# A nanobody against MazG nucleotide pyrophosphohydrolase

The target, MazG from the Pseudomonas syringae group (possibly one domain of it): MHCNIQILDSEENPWFIGKRDWPAEMVLKLAAERLPKAQELGLNKMQDAIPAFGSALAEVAKNNGSQDDIDKAVFELLMITCVIEQCMGIEADVLTHRDFNFVIYDTGAVRYDRVEAHHA

The starting nanobody: QVQLVESGGGLVQAGGSLRLSCAASGSISRFSTLGWYRQAPGKQRELVAVIISGRRIKYADSVEGRSTISSDNAKNTVYLQLSSLKPEDTAVYYCNANKFLLGLPGEEGSYWGQGTQVTVSS

This is the structural model for those sequences.
């Protein structure tokens, strides 16, 4: 599961660009294990969870967080996105064969596209 | 490494108010969550209030309407105002800050204070 991330400034110019790749089954398994914590925080709704994780990543990257801290933040964004989409009825085989493009705006808004069927 | 130190606890009569403070040794603007938990004797630690990414506040049902969480980034301090205190609010109150939204106790990037005792007499 490839993950492409851009974090934009107020003029929509990227100041952070990252790429990560993790096994999809690992992402979905680990996300399920942490879902009770997400529920405690009220992050079990799609509209609340993804922007909160995107904002957390932007803050880590903006504050010169270590590469390890950034990797963990990207991983959290990816895993919660996959779990929420699976709960919304997106098929697991679609998720396991897709790239995700995340765009995190200076406003804190997050847009993402599933880059489907591009995998040969 | 960030240190968190709570203050403002004490003995108060039912119906009273307290303001708890949590001073951080570093910038609090870097944390994804800033919150207060409490633990009464023989009970599990429970969420009281949390600020999520500086945008969203969640209160436990037991304190909603009579508590306010806030932060001051310039002072690196998180506050919890409790009013209309009840004997059931008697607990040790802990400040918590997490670098990551899904941070669990004991994990790197999850920081806890030593706690401040709040005792509410009838």
């Amino acid at each position: 599961m490839h993950c492409n991330i851009q974090i934009l400034d107020s003029e929509e110019n990227p100041w952070f660009i990252g790429k990560r790749d993790w096994p999809a089954e690992m992402v979905l398994k680990l996300a399920a294990e942490r879902l009770p914590k997400a529920q405690e925080l009220g992050l079990n709704k799609m509209q609340d969870a993804i922007p909160a994780f995107g904002s957390a990543l932007a803050e880590v990257a903006k504050n010169n967080g270590s590469q390890d801290d950034i990797d963990k933040a990207v991983f959290e964004l990816l895993m919660i996105t996959c779990v929420i989409e699976q709960c919304m009825g997106i098929e697991a085989d679609v998720l396991t064969h897709r790239d995700f493009n995340f765009v995190i705006y200076d406003t804190g808004a997050v847009r993402y596209d599933r880059v489907e069927a591009h995998h040969a | 490494q960030v240190q968190l130190v709570e203050s403002g606890g004490g003995l108060v009569q039912a119906g009273g108010s307290l303001r708890l403070s949590c001073a951080a040794s570093g910038s609090i603007s870097r944390f994804s969550t800033l919150g207060w938990y409490r633990q009464a004797p023989g009970k599990q630690r429970e969420l009281v209030a949390v600020i999520i990414s500086g945008r969203r506040i969640k209160y436990a049902d037991s304190v909603e309407g009579r508590s306010t969480i806030s932060s001051d980034n310039a002072k690196n301090t998180v506050y919890l105002q409790l009013s209309s205190l009840k004997p059931e609010d008697t607990a040790v109150y802990y400040c918590n800050a997490n670098k990551f939204l899904l941070g669990l106790p004991g994990e790197e990037g999850s920081y806890w204070g030593q706690g401040t005792q709040v005792t509410v007499s009838s």

The site is mostly helical. It combines a hydrophobic patch (target A38, L41, L43, A52, F53, A56) with charged residues (target R34, K37, E40, D48, D69, K72, E76). The nanobody meets it with CDR2, CDR3 and framework residues Y37 and L47.

Every structure and binding outcome here is computed, and none is measured. Numbering runs sequentially along each chain, without an antibody scheme. All substitutions are in the nanobody, and each variant is compared with the template, the best design so far.

## CDR2 and CDR3

Q: What happens with R56->P in CDR2 and L101->Y in CDR3?

A: The variant is predicted to bind more tightly and becomes the template. R56 had a salt bridge to target D48; proline makes no lasting contact, but the neighbouring nanobody R55 now rests against target L43. Y101 keeps leucine's contacts with target A52 and F53, trades A56 for L43, and adds a backbone hydrogen bond to E76. This variant alone cannot tell us which substitution helps.

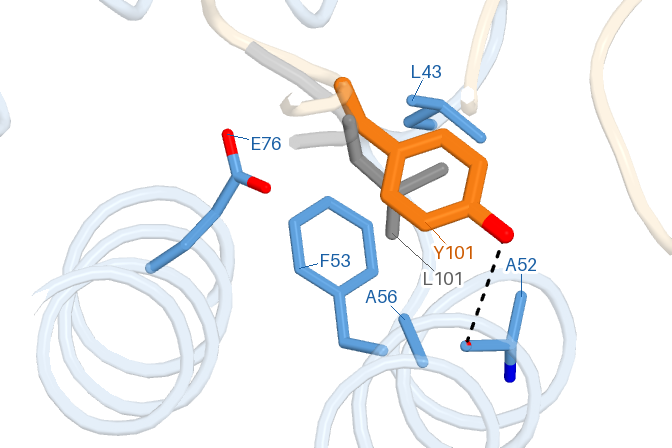
L101->Y beside target L43, A52, F53, A56 and E76, with the old side chain gray, the new one orange and target residues blue. Throughout, dashed lines are the polar contacts of just the one model drawn; some don't hold up in repeat predictions, and the text doesn't count them.

Q: How about K58->Y in CDR2 with E108->Q in CDR3?

A: The modelled interaction gets far weaker, with no reliable pose. K58 only grazed target E40, and E108 target K72. Both substitutions remove a charge near an opposite one, which may matter, but their effects cannot be separated.

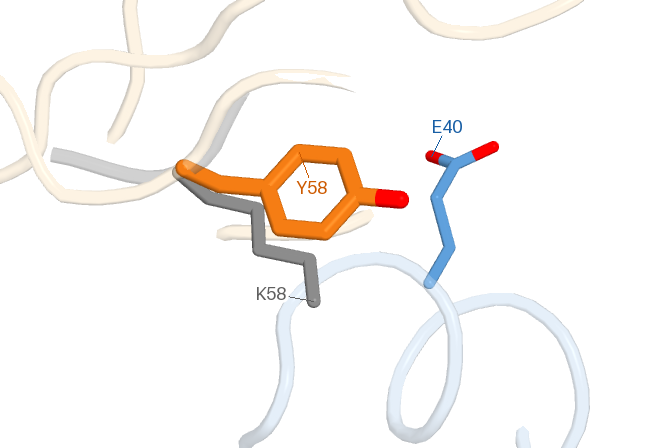
K58->Y near target E40, overlaid on the template's pose.

Q: And K99->L with L102->A, both in CDR3?

A: This pair is far inferior by the score, and its placement is uncertain. K99 formed a salt bridge with target D69, while L102 lay against target R34, A38, F53 and I80. Losing the charge, the hydrophobic bulk or both could be responsible.

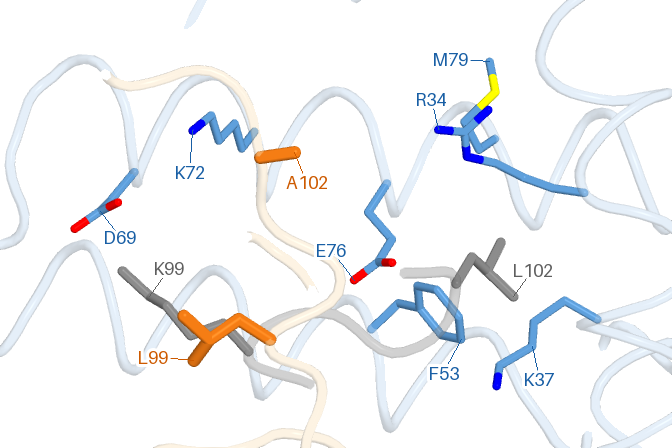
L102->A and K99->L overlaid on the template's pose, with target R34, K37, F53, D69, K72, E76 and M79.

## The middle of CDR3 and the CDR2 flank

Q: What does Y101->L, restoring the original residue, do?

A: Predicted binding is essentially unchanged, and the template keeps tyrosine. Leucine loses target L43 but retains A52, F53 and the backbone hydrogen bond to E76. Since this variant differs from the start only by R56->P, the proline probably accounts for much of the earlier gain.

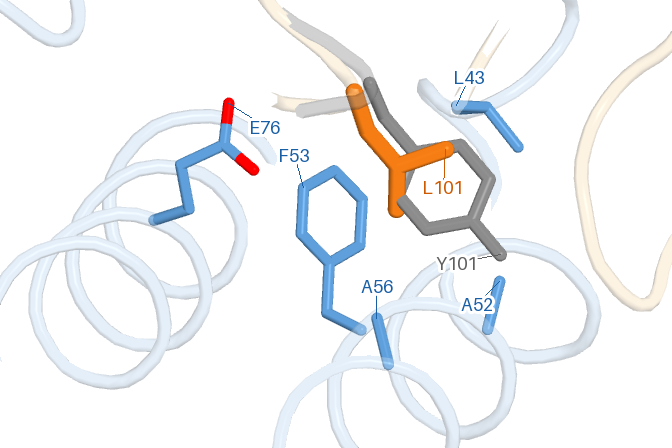
Y101->L beside target L43, A52, F53, A56 and E76.

Q: What follows from R55->N in CDR2?

A: The modelled interaction stays about level, so R55 remains. Arginine lay against target L43 and D48 and hydrogen-bonded to the D48 backbone, whereas asparagine only brushes them. Those contacts apparently contribute little.

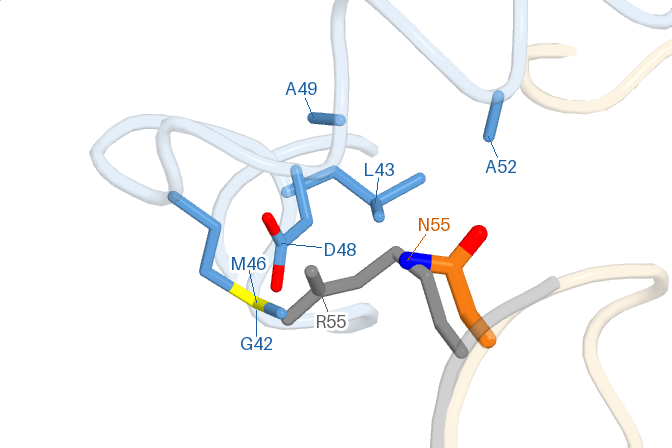
R55->N near target L43, D48, A49 and A52.

Q: How does Y101->N fare in CDR3?

A: It is predicted to bind far more weakly, and no dependable pose emerges. A small polar amide is probably a poor substitute for a ring covering the nonpolar side chains of target L43, A52 and F53.

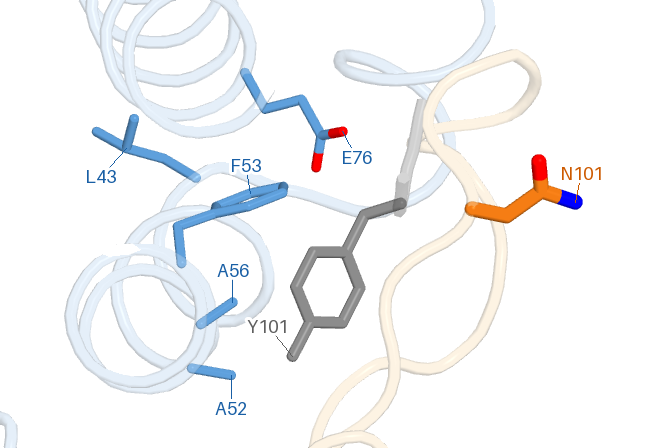
Y101->N with target L43, A52, F53, A56 and E76.

Q: What about V50->P in CDR2?

A: The variant is inferior by the score. Valine sat against target L41, and proline does not hold that contact. Nanobody R55 also loses target L43. Proline lacks a backbone NH, so it may disturb the strand as well.

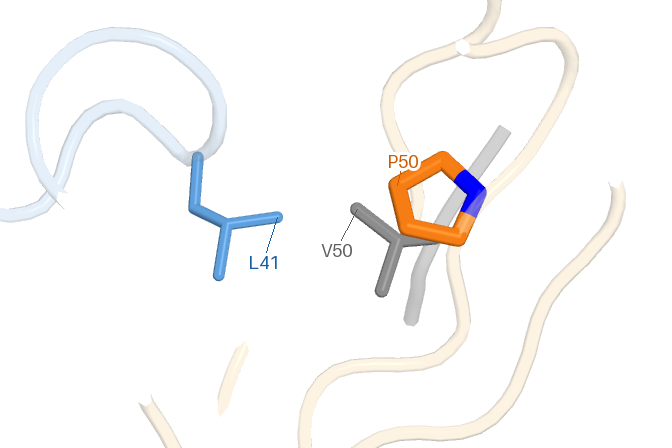
V50->P next to target L41.

Q: Suppose the substitution is Y101->G in CDR3?

A: Predicted binding becomes much weaker, and the model cannot settle on a pose. Glycine offers no side chain to target L43, A52 and F53, and it may also loosen the loop.

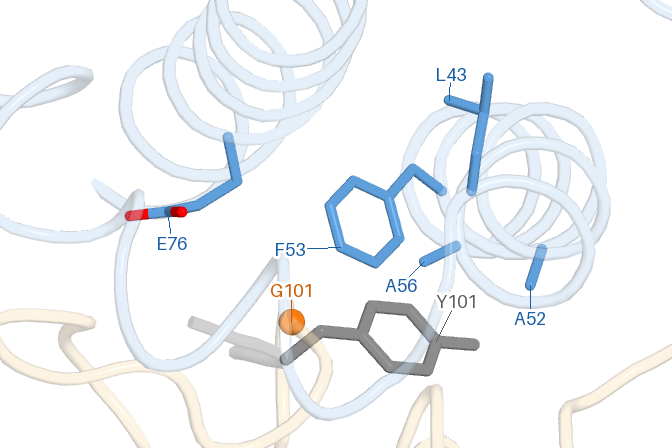
Y101->G with target L43, A52, F53, A56 and E76.

Q: One position along, what does L102->Q do?

A: The modelled interaction weakens sharply, leaving the pose in doubt. Glutamine is roughly leucine's size, but it brings a polar group to a spot lined by target A38, F53 and I80. Size alone seems insufficient here.

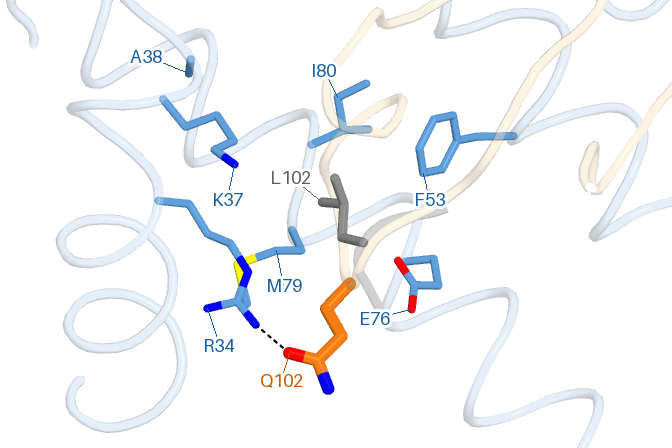
L102->Q among target R34, K37, A38, F53, E76, M79 and I80.

Q: How does Y101->S compare with the template?

A: It is predicted to bind more weakly. Serine still touches target F53 but loses L43, A52 and the backbone hydrogen bond to E76, consistent with a need for nonpolar bulk. The contacts do not explain why it suffers less than asparagine or glycine.

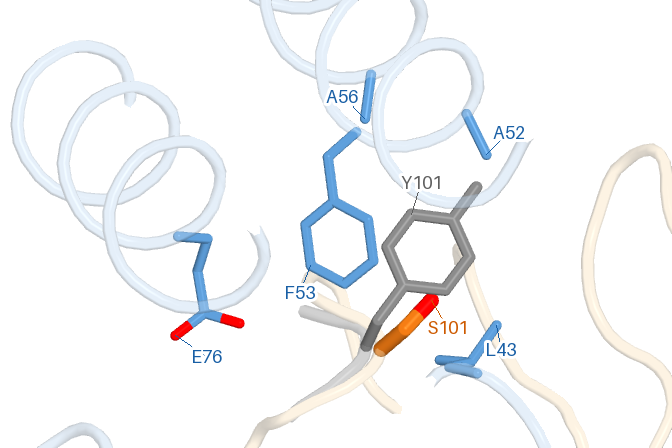
Y101->S beside target L43, A52, F53, A56 and E76.

Q: What comes of L102->D in CDR3?

A: By the score it is far inferior, with no trustworthy pose. Aspartate would put a charge in leucine's largely nonpolar niche, near the acidic target E76. Together with the glutamine result, this suggests that the position needs a hydrophobic side chain.

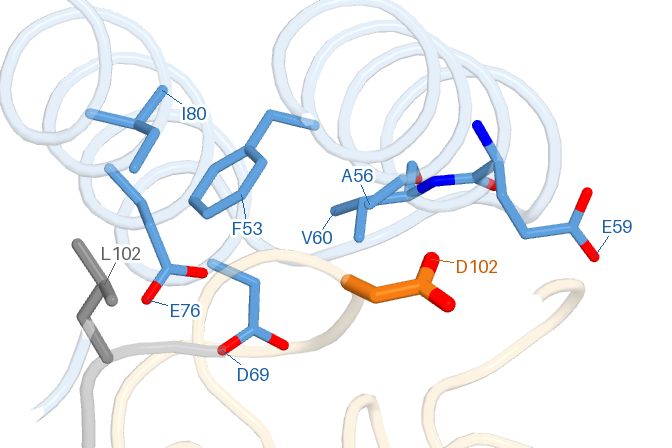
L102->D overlaid on the template's pose, with target F53, A56, E59, V60, D69, E76 and I80.

Q: And K58->D in CDR2?

A: The modelled interaction gets weaker. Lysine's light touch on target E40 disappears, and nanobody Y101 loses target L43. A positive charge may suit the neighbourhood of E40, which would also fit the earlier variant containing K58->Y.

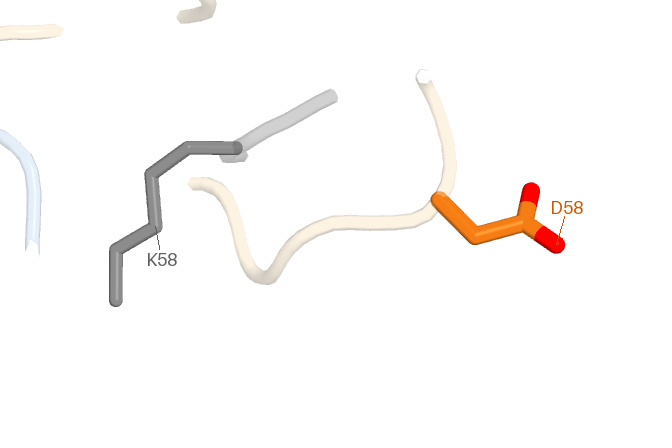
K58->D, with the template laid onto the variant's pose.

Q: What is the effect of Y101->F in CDR3?

A: This variant is predicted to bind more tightly and is the new template. Phenylalanine keeps target L43, A52, F53 and the backbone hydrogen bond to E76, and also reaches A56. Without the hydroxyl, the ring plausibly fits this nonpolar patch better. Elsewhere, nanobody R30 gains target N63 and F100 gains target D69, while L102 loses target I80.

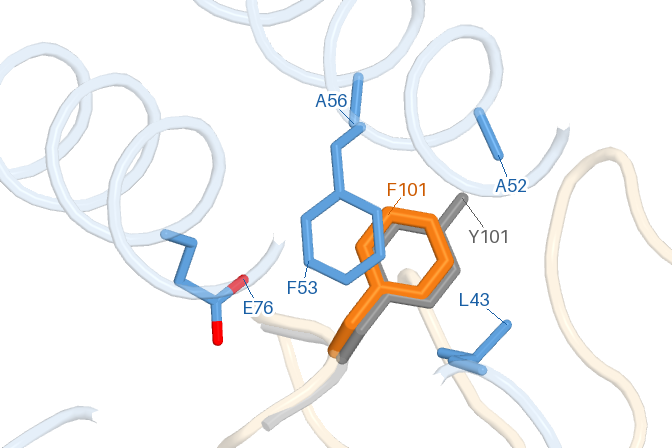
Y101->F beside target L43, A52, F53, A56 and E76.

## CDR1 and the CDR3 loop

Q: What does N98->E, near the base of CDR3, do?

A: It is far inferior by the score and yields no convincing pose. N98 only skimmed target K37. A glutamate might be expected to pair with that lysine, so the contacts do not explain the loss.

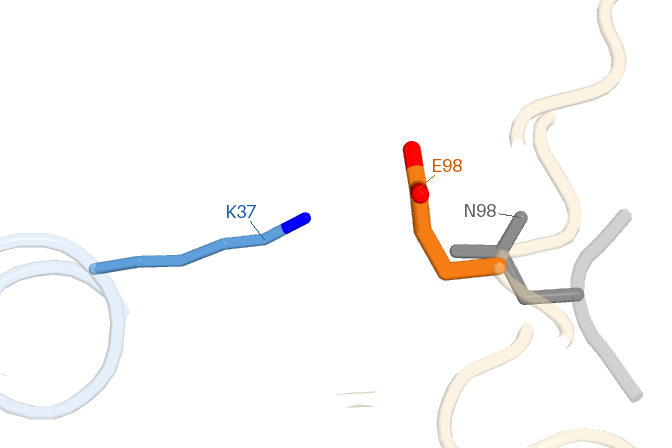
N98->E near target K37.

Q: How do S32->L in CDR1 and F100->R in CDR3 fare together?

A: The variant is predicted to bind much more weakly. L32 makes fuller contact with target A56 than serine did. R100 keeps target K72 and E76 but gives up D69 and A73, and nanobody K99 loses its salt bridge to target D69. Those losses may outweigh the gain, though neither substitution is tested alone.

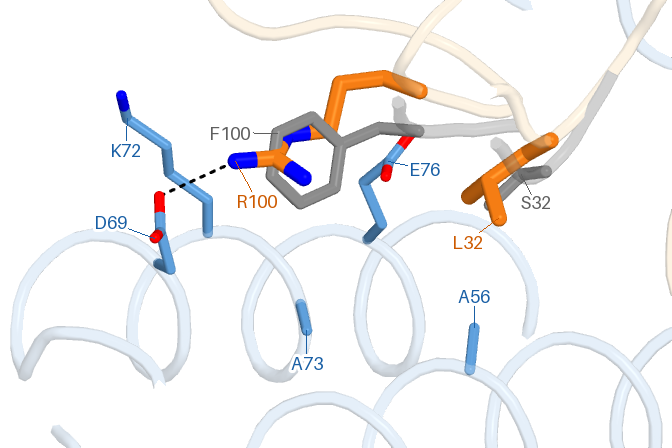
F100->R and S32->L with target A56, D69, K72, A73 and E76.

Q: What about T33->M in CDR1?

A: The modelled interaction becomes far weaker, and the pose is unresolved. Threonine made only marginal contact with target L41. The longer methionine may not have room, but that is a guess.

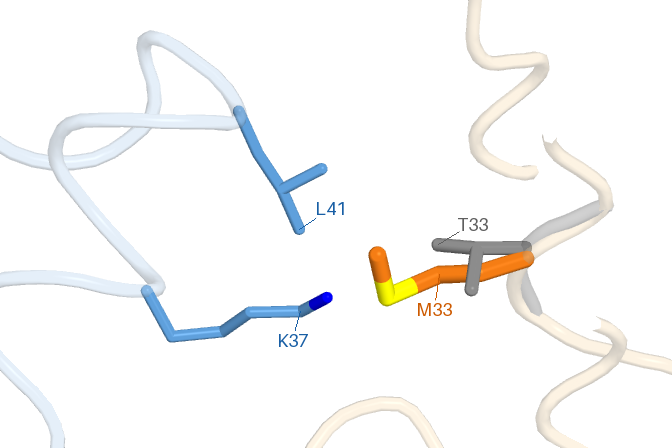
T33->M overlaid on the template's pose, near target K37 and L41.

Q: What happens with G103->D in CDR3?

A: The variant is superior by the score and becomes the template. Glycine scarcely touched target K37 and E76. Aspartate forms a salt bridge with target K72, while nanobody E108 loses its own bridge to that lysine. The new pairing appears to outweigh both that loss and the nearby negative charge of target E76.

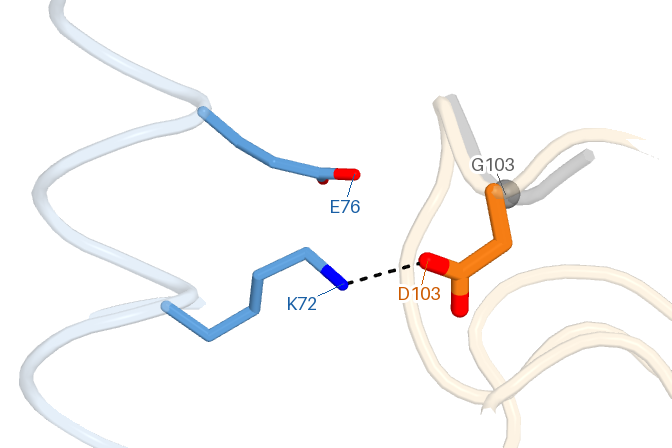
G103->D beside target K72 and E76.

## The whole interface

The best design carries R56->P, L101->F and G103->D. It is predicted to bind far more tightly than the start, with a confidently modelled interface.

Its sequence: QVQLVESGGGLVQAGGSLRLSCAASGSISRFSTLGWYRQAPGKQRELVAVIISGRPIKYADSVEGRSTISSDNAKNTVYLQLSSLKPEDTAVYYCNANKFFLDLPGEEGSYWGQGTQVTVSS

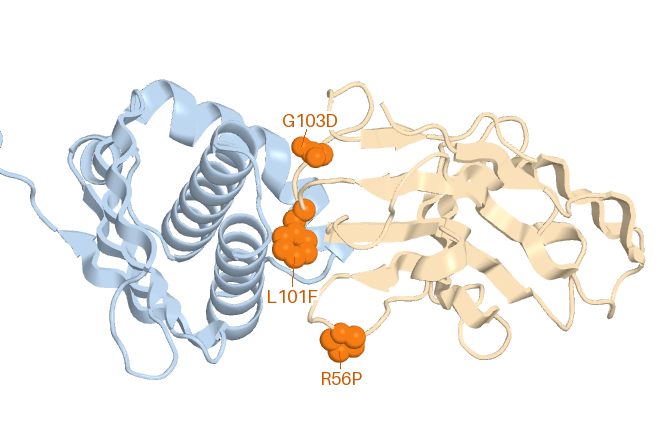
The final complex, with the target pale blue, the nanobody pale orange and side chains that differ from the start as orange spheres.

The predictions favor a hydrophobic centre in CDR3. Position 101 needs a large nonpolar side chain over target L41, L43, A52, F53 and A56, with phenylalanine the best tried. Position 102 favors leucine against target A38, F53 and M79. Both residues also hydrogen-bond to target E76 through their backbones.

Around that centre, the predictions favor complementary charges: D103 at target K72 and K58 near target E40. Nanobody K99 pairs with target D69, and E107 with target R34, though neither is tested alone. V50 and T33 are worth keeping beside target L41. Proline appears to suit position 56, and 55 tolerates asparagine.

They disfavor glycine or small polar residues at 101, polar or charged residues at 102, proline at 50 and aspartate at 58. Methionine at 33 and glutamate at 98 also fare poorly, so a residue that hardly touches this target is not necessarily free to change.